Researcher: The target is a TIGR02301 family protein from Devosia: MLAKTLAPLFLTLTLTAPALAIDPPYQRQMERLAEVMGSLYYLQPLCKAGSEDWRAQMSELITLDEPDEDRRQRLAGAFNSGYTGFSRLHRQCTSASREALTRLLVEAQQLVRSIHTRFAE

The starting binder is a nanobody: QWQLVESGGGLVQAGGSLRLSCTASGFTFSKASMGWYRQTAGNEREWVALILPGALTSYADSVKGRFTISRDNAKNTVYLQMNSLKPEDTAVYYCTAVVRPPGSRRFEEYWGQGTPVTVSS

A model of the two together, with the target as the first chain:
């Protein structure tokens, strides 16, 4: 079966791979942006503060970046961590929730600039 | 081969408006991060605005609230709506694209030829 042939190729790669796949220079910023999007995915509906589909925006970011499976999993994990972290702390929309929402939107814009700049590195 | 063709520049009175357009070809526009930079004589290029695939945008502080970047993937076009123009906005405006070409592991950065904007007092 085709999966069997792929599995031996992975094993062969482990025998010859001292040259590890290195994260791109923007990986940390990308993970933080994913986390911010997950947080906004929770907070925006909670506070009725817009209709942006942050899950769809995360998918578009993945389309741009075309990450390998390991990086994709870390980005998905960061998104989920942002969502769950805020769902534990903000059960209702309070002034603290709106302040966090504002700060996260500003941070998202700063990360977009930083990541774009580092794509060309 | 790729192209970026800017249009919409010209002479305008302070307080006026212009809409710049940049039409792209030779790459998958919907997967590109698009942007605008500007340059005055004797100075380095200044970032103005960025738009990732989807709706994520970022603006330089000097243009926030006055300029709006948008994209139309069906027309392969990115726009810069410039309102409340000031003499300080006088510059050559460059369209940029950051995209991963098919089969490449690297992002490439493409630049248009520029469109001059003059804002008179």
């Amino acid at each position: 079966m085709l999966a069997k042939t792929l599995a031996p190729l992975f094993l062969t790669l482990t025998l010859t791979a001292p040259a590890l796949a290195i994260d791109p220079p923007y990986q940390r910023q990308m993970e933080r942006l994913a986390e911010v999007m997950g947080s906004l995915y929770y907070l925006q509906p909670l506070c009725k503060a817009g209709s942006e589909d942050w899950r769809a925006q995360m998918s578009e970011l993945i389309t741009l970046d075309e990450p390998d499976e390991d990086r994709r999993q870390r980005l998905a994990g960061a998104f989920n961590s942002g969502y769950t972290g805020f769902s534990r702390l903000h059960r209702q929309c309070t002034s603290a929730s709106r302040e966090a929402l504002t700060r996260l939107l500003v941070e998202a814009q700063q990360l977009v600039r930083s990541i774009h700049t580092r794509f060309a590195e | 081969q790729w192209q970026l063709v800017e249009s919409g520049g010209g002479l305008v009175q302070a307080g006026g408006s212009l809409r710049l357009s940049c039409t792209a070809s030779g790459f998958t526009f919907s997967k590109a991060s698009m942007g605008w930079y500007r340059q005055t004589a004797g100075n380095e290029r200044e970032w103005v605005a960025l738009i990732l695939p989807g709706a994520l945008t970022s603006y330089a502080d000097s243009v926030k609230g006055r300029f709006t970047i948008s994209r139309d993937n069906a027309k392969n076009t990115v726009y810069l709506q410039m309102n409340s123009l000031k003499p300080e906005d006088t510059a050559v405006y460059y369209c940029t694209a950051v995209v991963r070409p098919p089969g490449s592991r690297r992002f490439e950065e493409y630049w248009g030829q520029g469109t001059p904007v003059t804002v008179s007092s």

Where does it sit?

Modeller: On a mostly helical site. The target offers hydrophobic side chains such as Leu64, Val112 and Phe119, along with His116 and an acidic stretch at Asp65 and Glu66. Numbering is sequential along each chain, not an antibody scheme. Structures and outcomes are computed rather than measured, each effect coming from a comparison of predicted interfaces.

Researcher: Call the best design so far the template. The first mutant is G54E/R100H/E109D. In CDR2, Gly54 grazes target Gln57 and Glu60. In CDR3, Arg100 forms salt bridges with target Asp65 and Glu66, and Glu109 rests on target Ala120. True or false: these changes would favor binding.

Modeller: False; they are predicted to disfavor it heavily. No reliable pose emerges. Losing a positive charge and adding a negative one near target acids may be responsible, but no single change can be blamed.

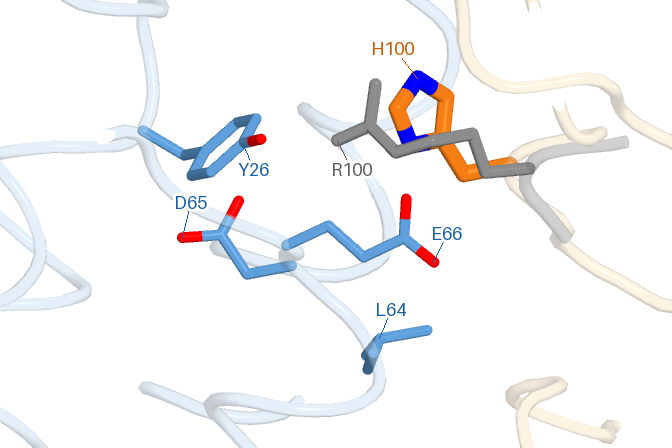
R100H overlaid on the earlier pose, with the old side chain gray, the new one orange, and target Tyr26, Leu64, Asp65 and Glu66 blue. These views use one predicted model apiece and draw its polar contacts as dashes; the text follows the consensus of the predictions, so the two can differ.

Researcher: Leu50 in CDR2 lies against target Arg113 and His116. Sort L50V: stronger binder, weaker binder, or no change?

Modeller: A stronger binder by prediction, and the new template. Val50 touches target Val112 and His116, while binder Ser33 gains a backbone hydrogen bond to that histidine. The shorter side chain may let its neighbors settle closer.

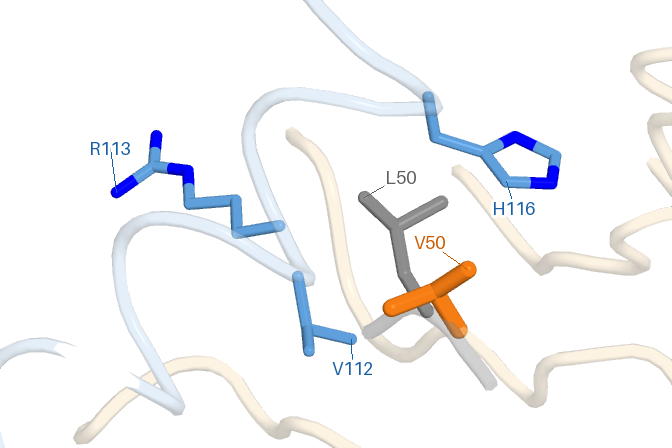
L50V beside target Val112, Arg113 and His116.

Researcher: Ser33 in CDR1 hydrogen-bonds to target His116 and touches Leu64. Is S33T an upgrade or a downgrade?

Modeller: A large predicted downgrade. Thr33 loses the hydrogen bonds and only skims the target. Threonine keeps the hydroxyl, so its extra methyl group probably crowds a tight spot.

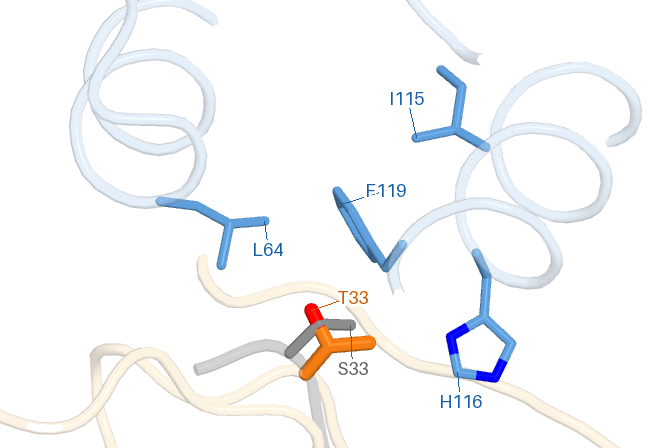
S33T near target Leu64, His116 and Phe119.

Researcher: Next is S33G/M34L/V50L. Ser33 bonds to target His116, its CDR1 neighbor Met34 hardly reaches that residue, and Val50 meets target Val112 and His116. True or false: this mutant would bind better than the template.

Modeller: True, as modelled, and it becomes the template. Gly33 and Leu34 make little contact, and the restored Leu50 meets target Arg113 and His116 again. Binder Leu52 gains target Leu61, His116 and Phe119. Removing the serine side chain may make room for this, although the changes come together and none can take the credit.

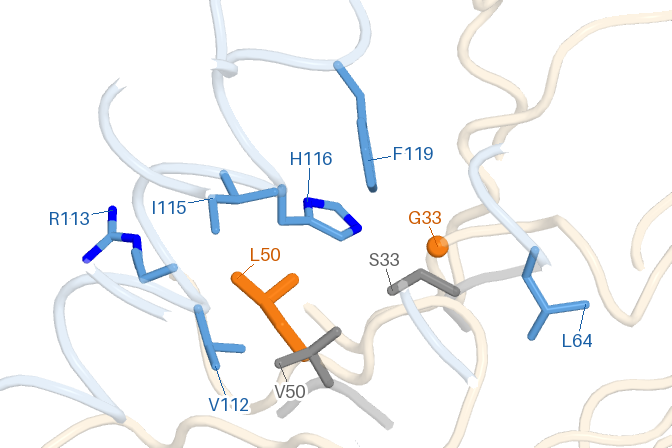
V50L and S33G with target Leu64, Arg113, His116 and Phe119.

Researcher: Phe107 in CDR3 sits against target Tyr26 and Phe119. Does F107D give a stronger binder, a weaker one, or no change?

Modeller: A far weaker one in the prediction, with no dependable pose. The likely cause is replacing a ring nestled among aromatics with a short, charged group that is costly to strip of water.

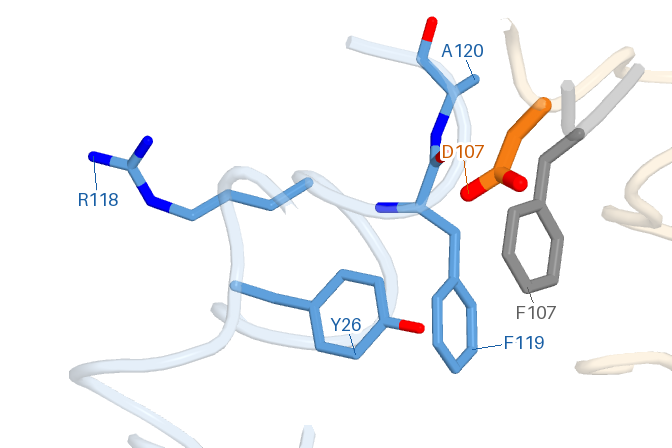
F107D overlaid on the earlier pose, near target Tyr26 and Phe119.

Researcher: Leu52 in CDR2 contacts target Leu61, Val112, Ile115, His116 and Phe119. Upgrade or downgrade for L52F?

Modeller: Neither; a sideways move in computed binding, so leucine stays. Phe52 keeps those partners and adds target Leu64, but the pose shifts and binder Pro53 loses target Leu61 and Phe119. The gains and losses seem to cancel.

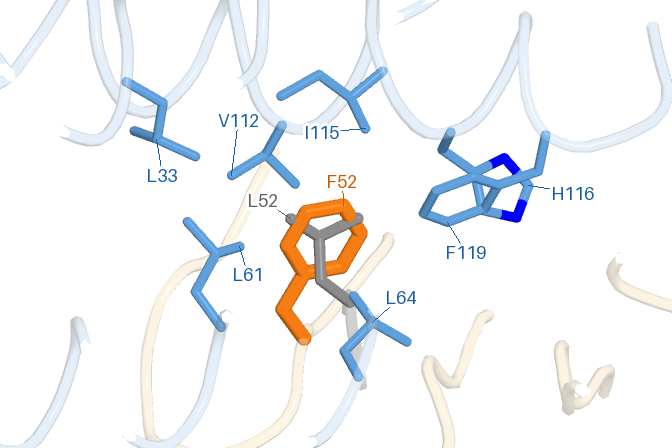
L52F among target Leu61, Leu64, Val112, Ile115, His116 and Phe119.

Researcher: Pro53 in CDR2 leans on target Leu61, Leu64 and Phe119. True or false: P53T would favor binding.

Modeller: True by prediction, and the template now carries it. Thr53 hydrogen-bonds to target Gln57 and touches Glu60 and Leu61, while the backbone of binder Gly54 bonds to target Gln57 and Glu60. Threonine supplies a hydroxyl and lifts proline's backbone constraint, which plausibly lets the loop pair with these polar side chains.

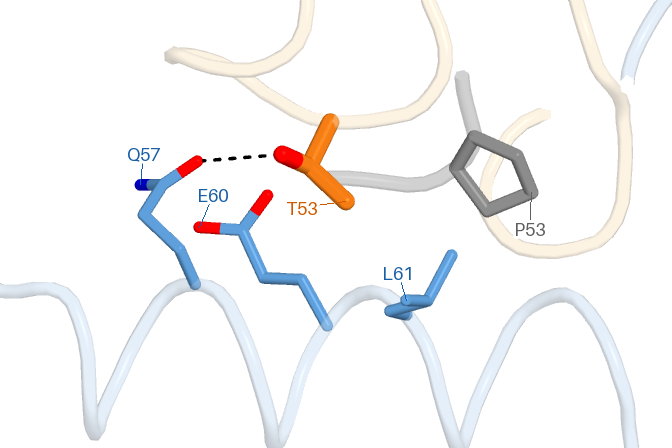
P53T, with the old binder overlaid on the new pose, beside target Gln57, Glu60 and Leu61.

Researcher: Given those backbone bonds from Gly54 to target Gln57 and Glu60, where does G54I fall: stronger, weaker, or no change?

Modeller: No change is expected, and glycine stays. Ile54 retains the bond to target Glu60 but not to Gln57. Its side chain finds no partner, which may be why the bulk adds nothing.

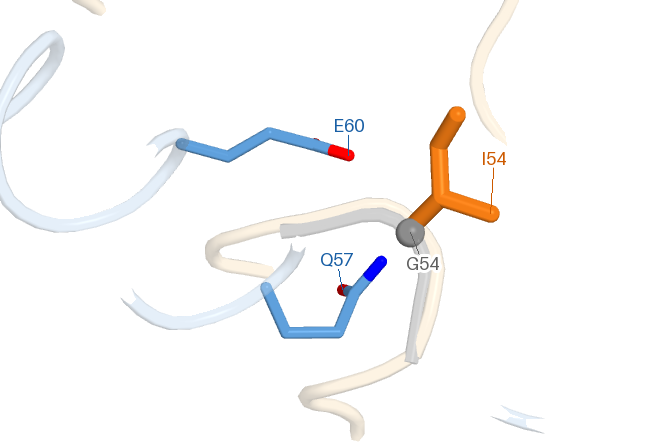
G54I beside target Gln57 and Glu60.

Researcher: Back to Leu50, against target Arg113 and His116. Is L50Y an upgrade or a downgrade?

Modeller: Neither; predicted binding is about level, and the template stands. Tyr50 meets the same residues. There appears to be room for a ring, but little for it to do beyond what leucine does.

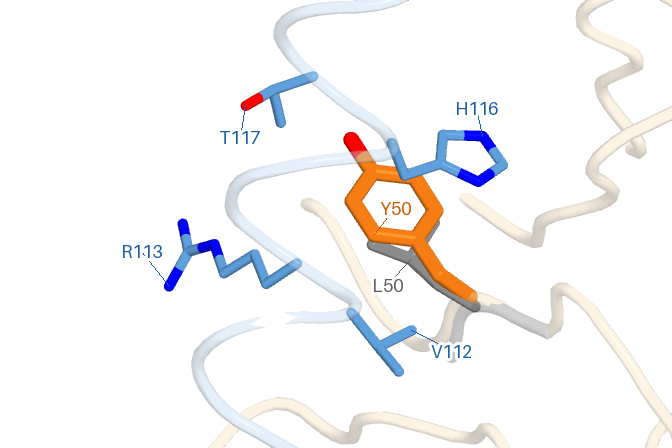
L50Y near target Val112, Arg113, His116 and Thr117.

Researcher: Arg100 now hydrogen-bonds to target Tyr26 and the Asp65 backbone, and forms a salt bridge with Asp65. True or false: R100H alone would favor binding.

Modeller: False; it is predicted to disfavor binding. His100 keeps the backbone bond and touches target Glu66, but the salt bridge and the Tyr26 bond disappear. Shorter and mostly neutral, histidine probably suits this acidic stretch less well.

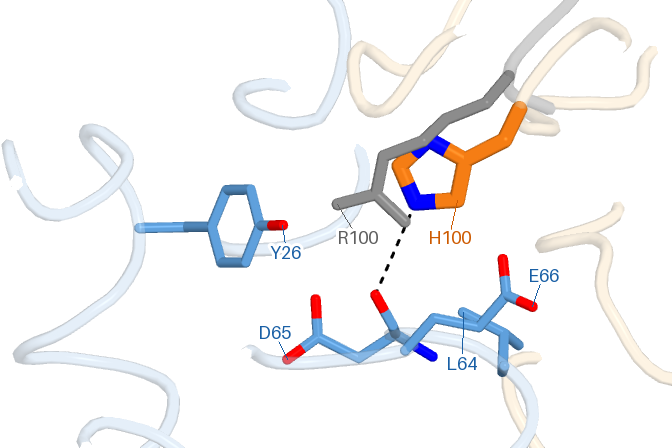
R100H with target Tyr26, Leu64, Asp65 and Glu66.

Researcher: Ser58 in CDR2 bonds to the backbone of target Gln109 and touches Val112. Sort S58N: stronger, weaker, or no change?

Modeller: No change in modelled binding, so serine remains. Asn58 preserves those contacts and also reaches target Arg113. Either small polar side chain seems able to supply the hydrogen bond.

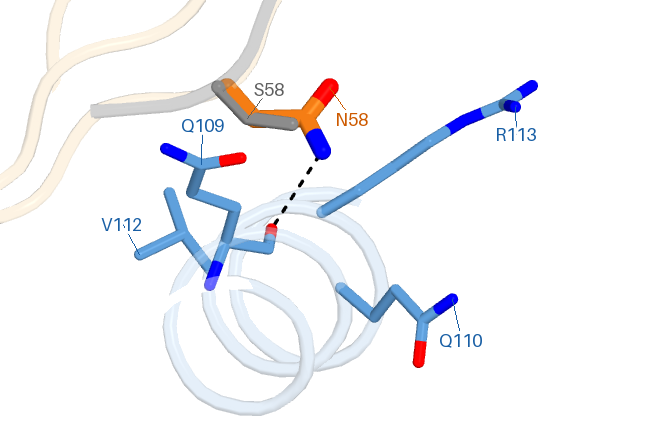
S58N beside target Gln109, Val112 and Arg113.

Researcher: Lys31 in CDR1 has a salt bridge with target Glu66. Would K31Y be an upgrade or a downgrade?

Modeller: The prediction is a sideways move, and lysine stays. Tyr31 lies against target Thr63 and Glu66, so contact from the ring may make up for the lost charge pair.

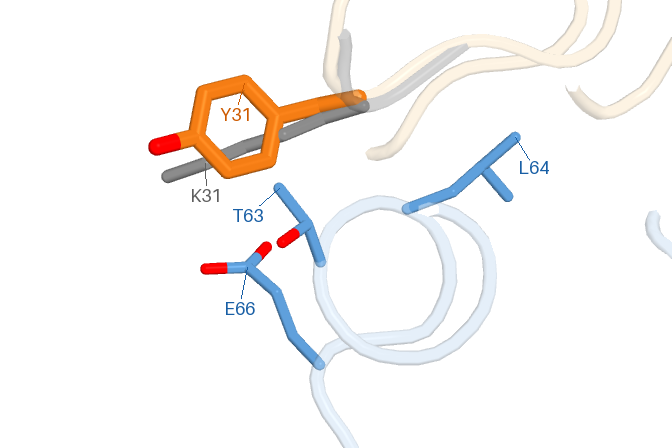
K31Y near target Thr63, Leu64 and Glu66.

Researcher: Take Arg100 again, with its links to target Tyr26 and Asp65. True or false: R100K would improve on the template.

Modeller: False; computed binding is essentially unaffected, and arginine is kept. Lys100 holds only the bond to the target Asp65 backbone. Histidine also loses the salt bridge yet fares worse, so direct contacts don't explain the difference. Positive charge near the acids may matter more than a particular bridge.

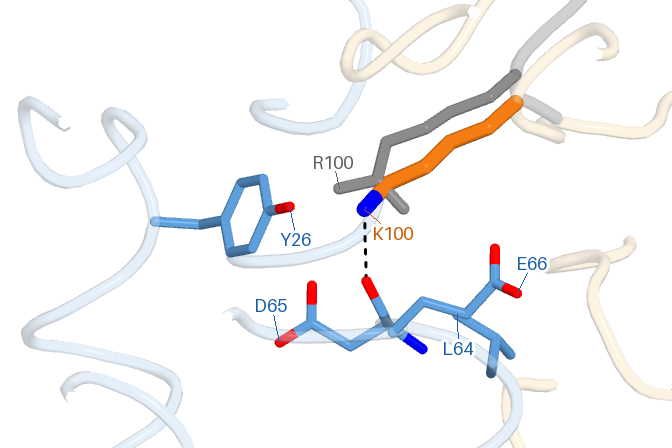
R100K with target Tyr26, Leu64, Asp65 and Glu66.

Researcher: Val98 in CDR3 rests on target His116 and Phe119. Is V98L stronger, weaker, or unchanged?

Modeller: Unchanged by prediction, leaving valine in place. Leu98 touches the same pair, suggesting that valine already covers the available surface.

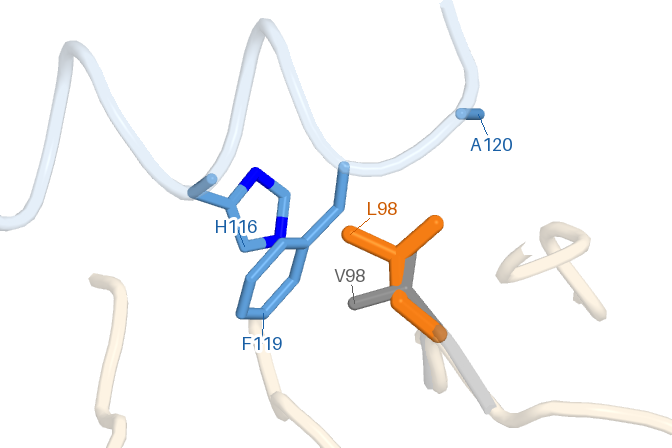
V98L beside target His116, Phe119 and Ala120.

Researcher: Gly33 only brushes target Leu64 and His116. Upgrade or downgrade for G33H?

Modeller: A steep downgrade in expected binding. His33 reaches target Phe119, but binder Leu52 loses target Leu61 and Ile115. As with threonine, bulk here seems to disturb the neighboring hydrophobic contacts.

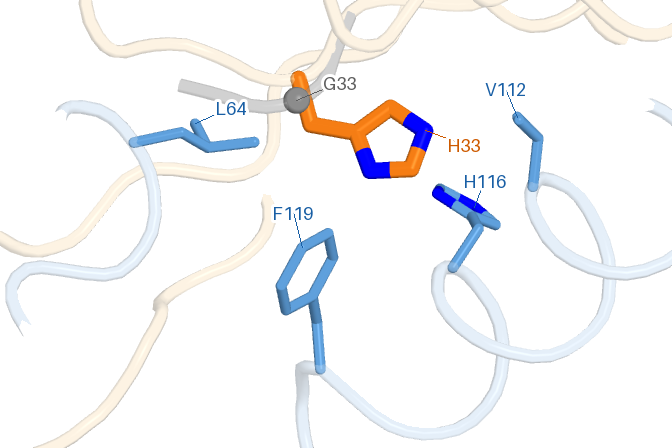
G33H among target Leu64, Val112, His116 and Phe119.

Researcher: Leu34 scarcely contacts target His116. True or false: L34K would favor binding.

Modeller: False; predicted binding stays about the same, and so leucine is kept. Lys34 is just as marginal to the interface, which may explain the tolerance. Binder Arg71 gains a salt bridge with target Glu60, without evident benefit.

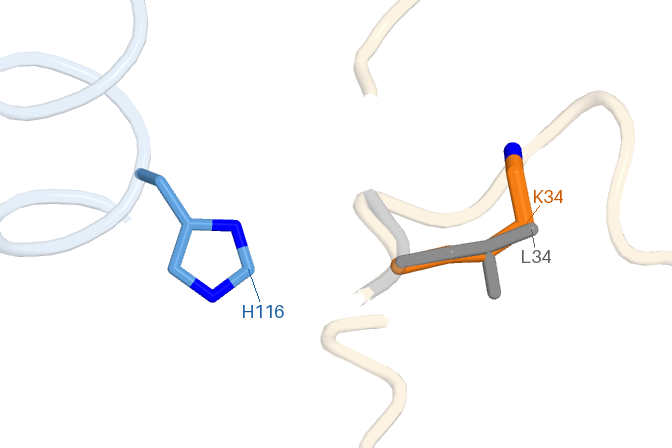
L34K near target His116.

Researcher: Return to Gly54, whose backbone bonds to target Gln57 and Glu60. Which bin takes G54L: stronger, weaker, or no change?

Modeller: No change, as modelled, and the template holds. Leu54 keeps both bonds. Together with isoleucine, this suggests a position that works through its backbone and accepts uncharged bulk.

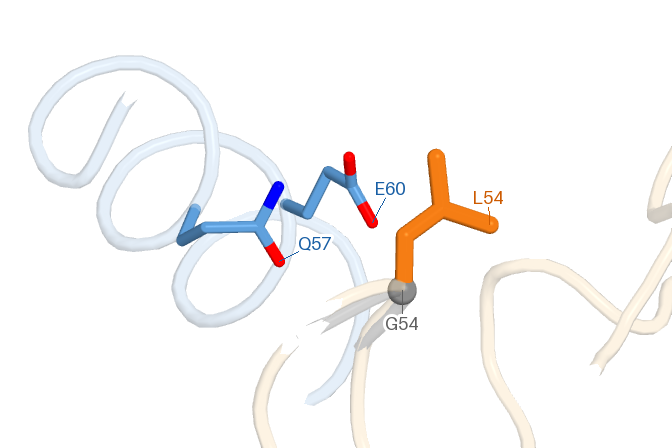
G54L beside target Gln57 and Glu60.

Researcher: Arg106 in CDR3 hydrogen-bonds to the backbone of target Glu121. Is R106H an upgrade or a downgrade?

Modeller: Neither, according to the prediction, so arginine stays. His106 has no consistent contact with the target. The lost bond involves the very end of the target chain, which may be too mobile to contribute much.

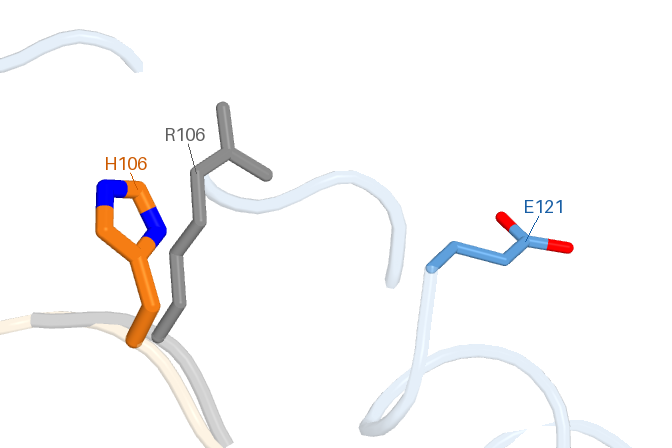
R106H near target Glu121.

Researcher: Which design comes out best overall?

Modeller: The one carrying S33G/M34L/P53T, which has a confidently modelled interface and is predicted to bind far better than the start: QWQLVESGGGLVQAGGSLRLSCTASGFTFSKAGLGWYRQTAGNEREWVALILTGALTSYADSVKGRFTISRDNAKNTVYLQMNSLKPEDTAVYYCTAVVRPPGSRRFEEYWGQGTPVTVSS

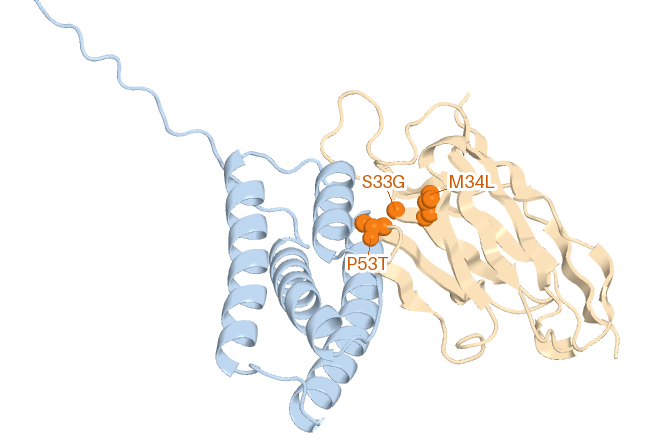
The final complex, with the target pale blue, the binder pale orange and the side chains that differ from the start as orange spheres.

Researcher: What does this target want from a binder?

Modeller: The predictions favor a hydrophobic center with polar edges. Binder Leu52 covers the target patch around Leu61, Val112 and Phe119, where phenylalanine does about as well, and binder Phe107 meets target Tyr26 and Phe119. Binder Leu50 and Val98 flank target His116 and tolerate somewhat larger side chains. Binder Trp47 and Leu56 add further contact, though no mutant tests them.

At the edges, the predictions favor threonine over proline at binder position 53, with the adjoining backbone bonded to target Gln57 and Glu60. They also favor arginine or lysine at binder position 100, facing target Asp65, while serine or asparagine serves at 58.

Binder position 33 is best kept tiny, as with the final glycine. The changes to avoid are threonine or histidine there, aspartate at 107 and histidine at 100, alone or combined with G54E/E109D. Extra bulk at 50, 52, 54 or 98 brings no predicted gain.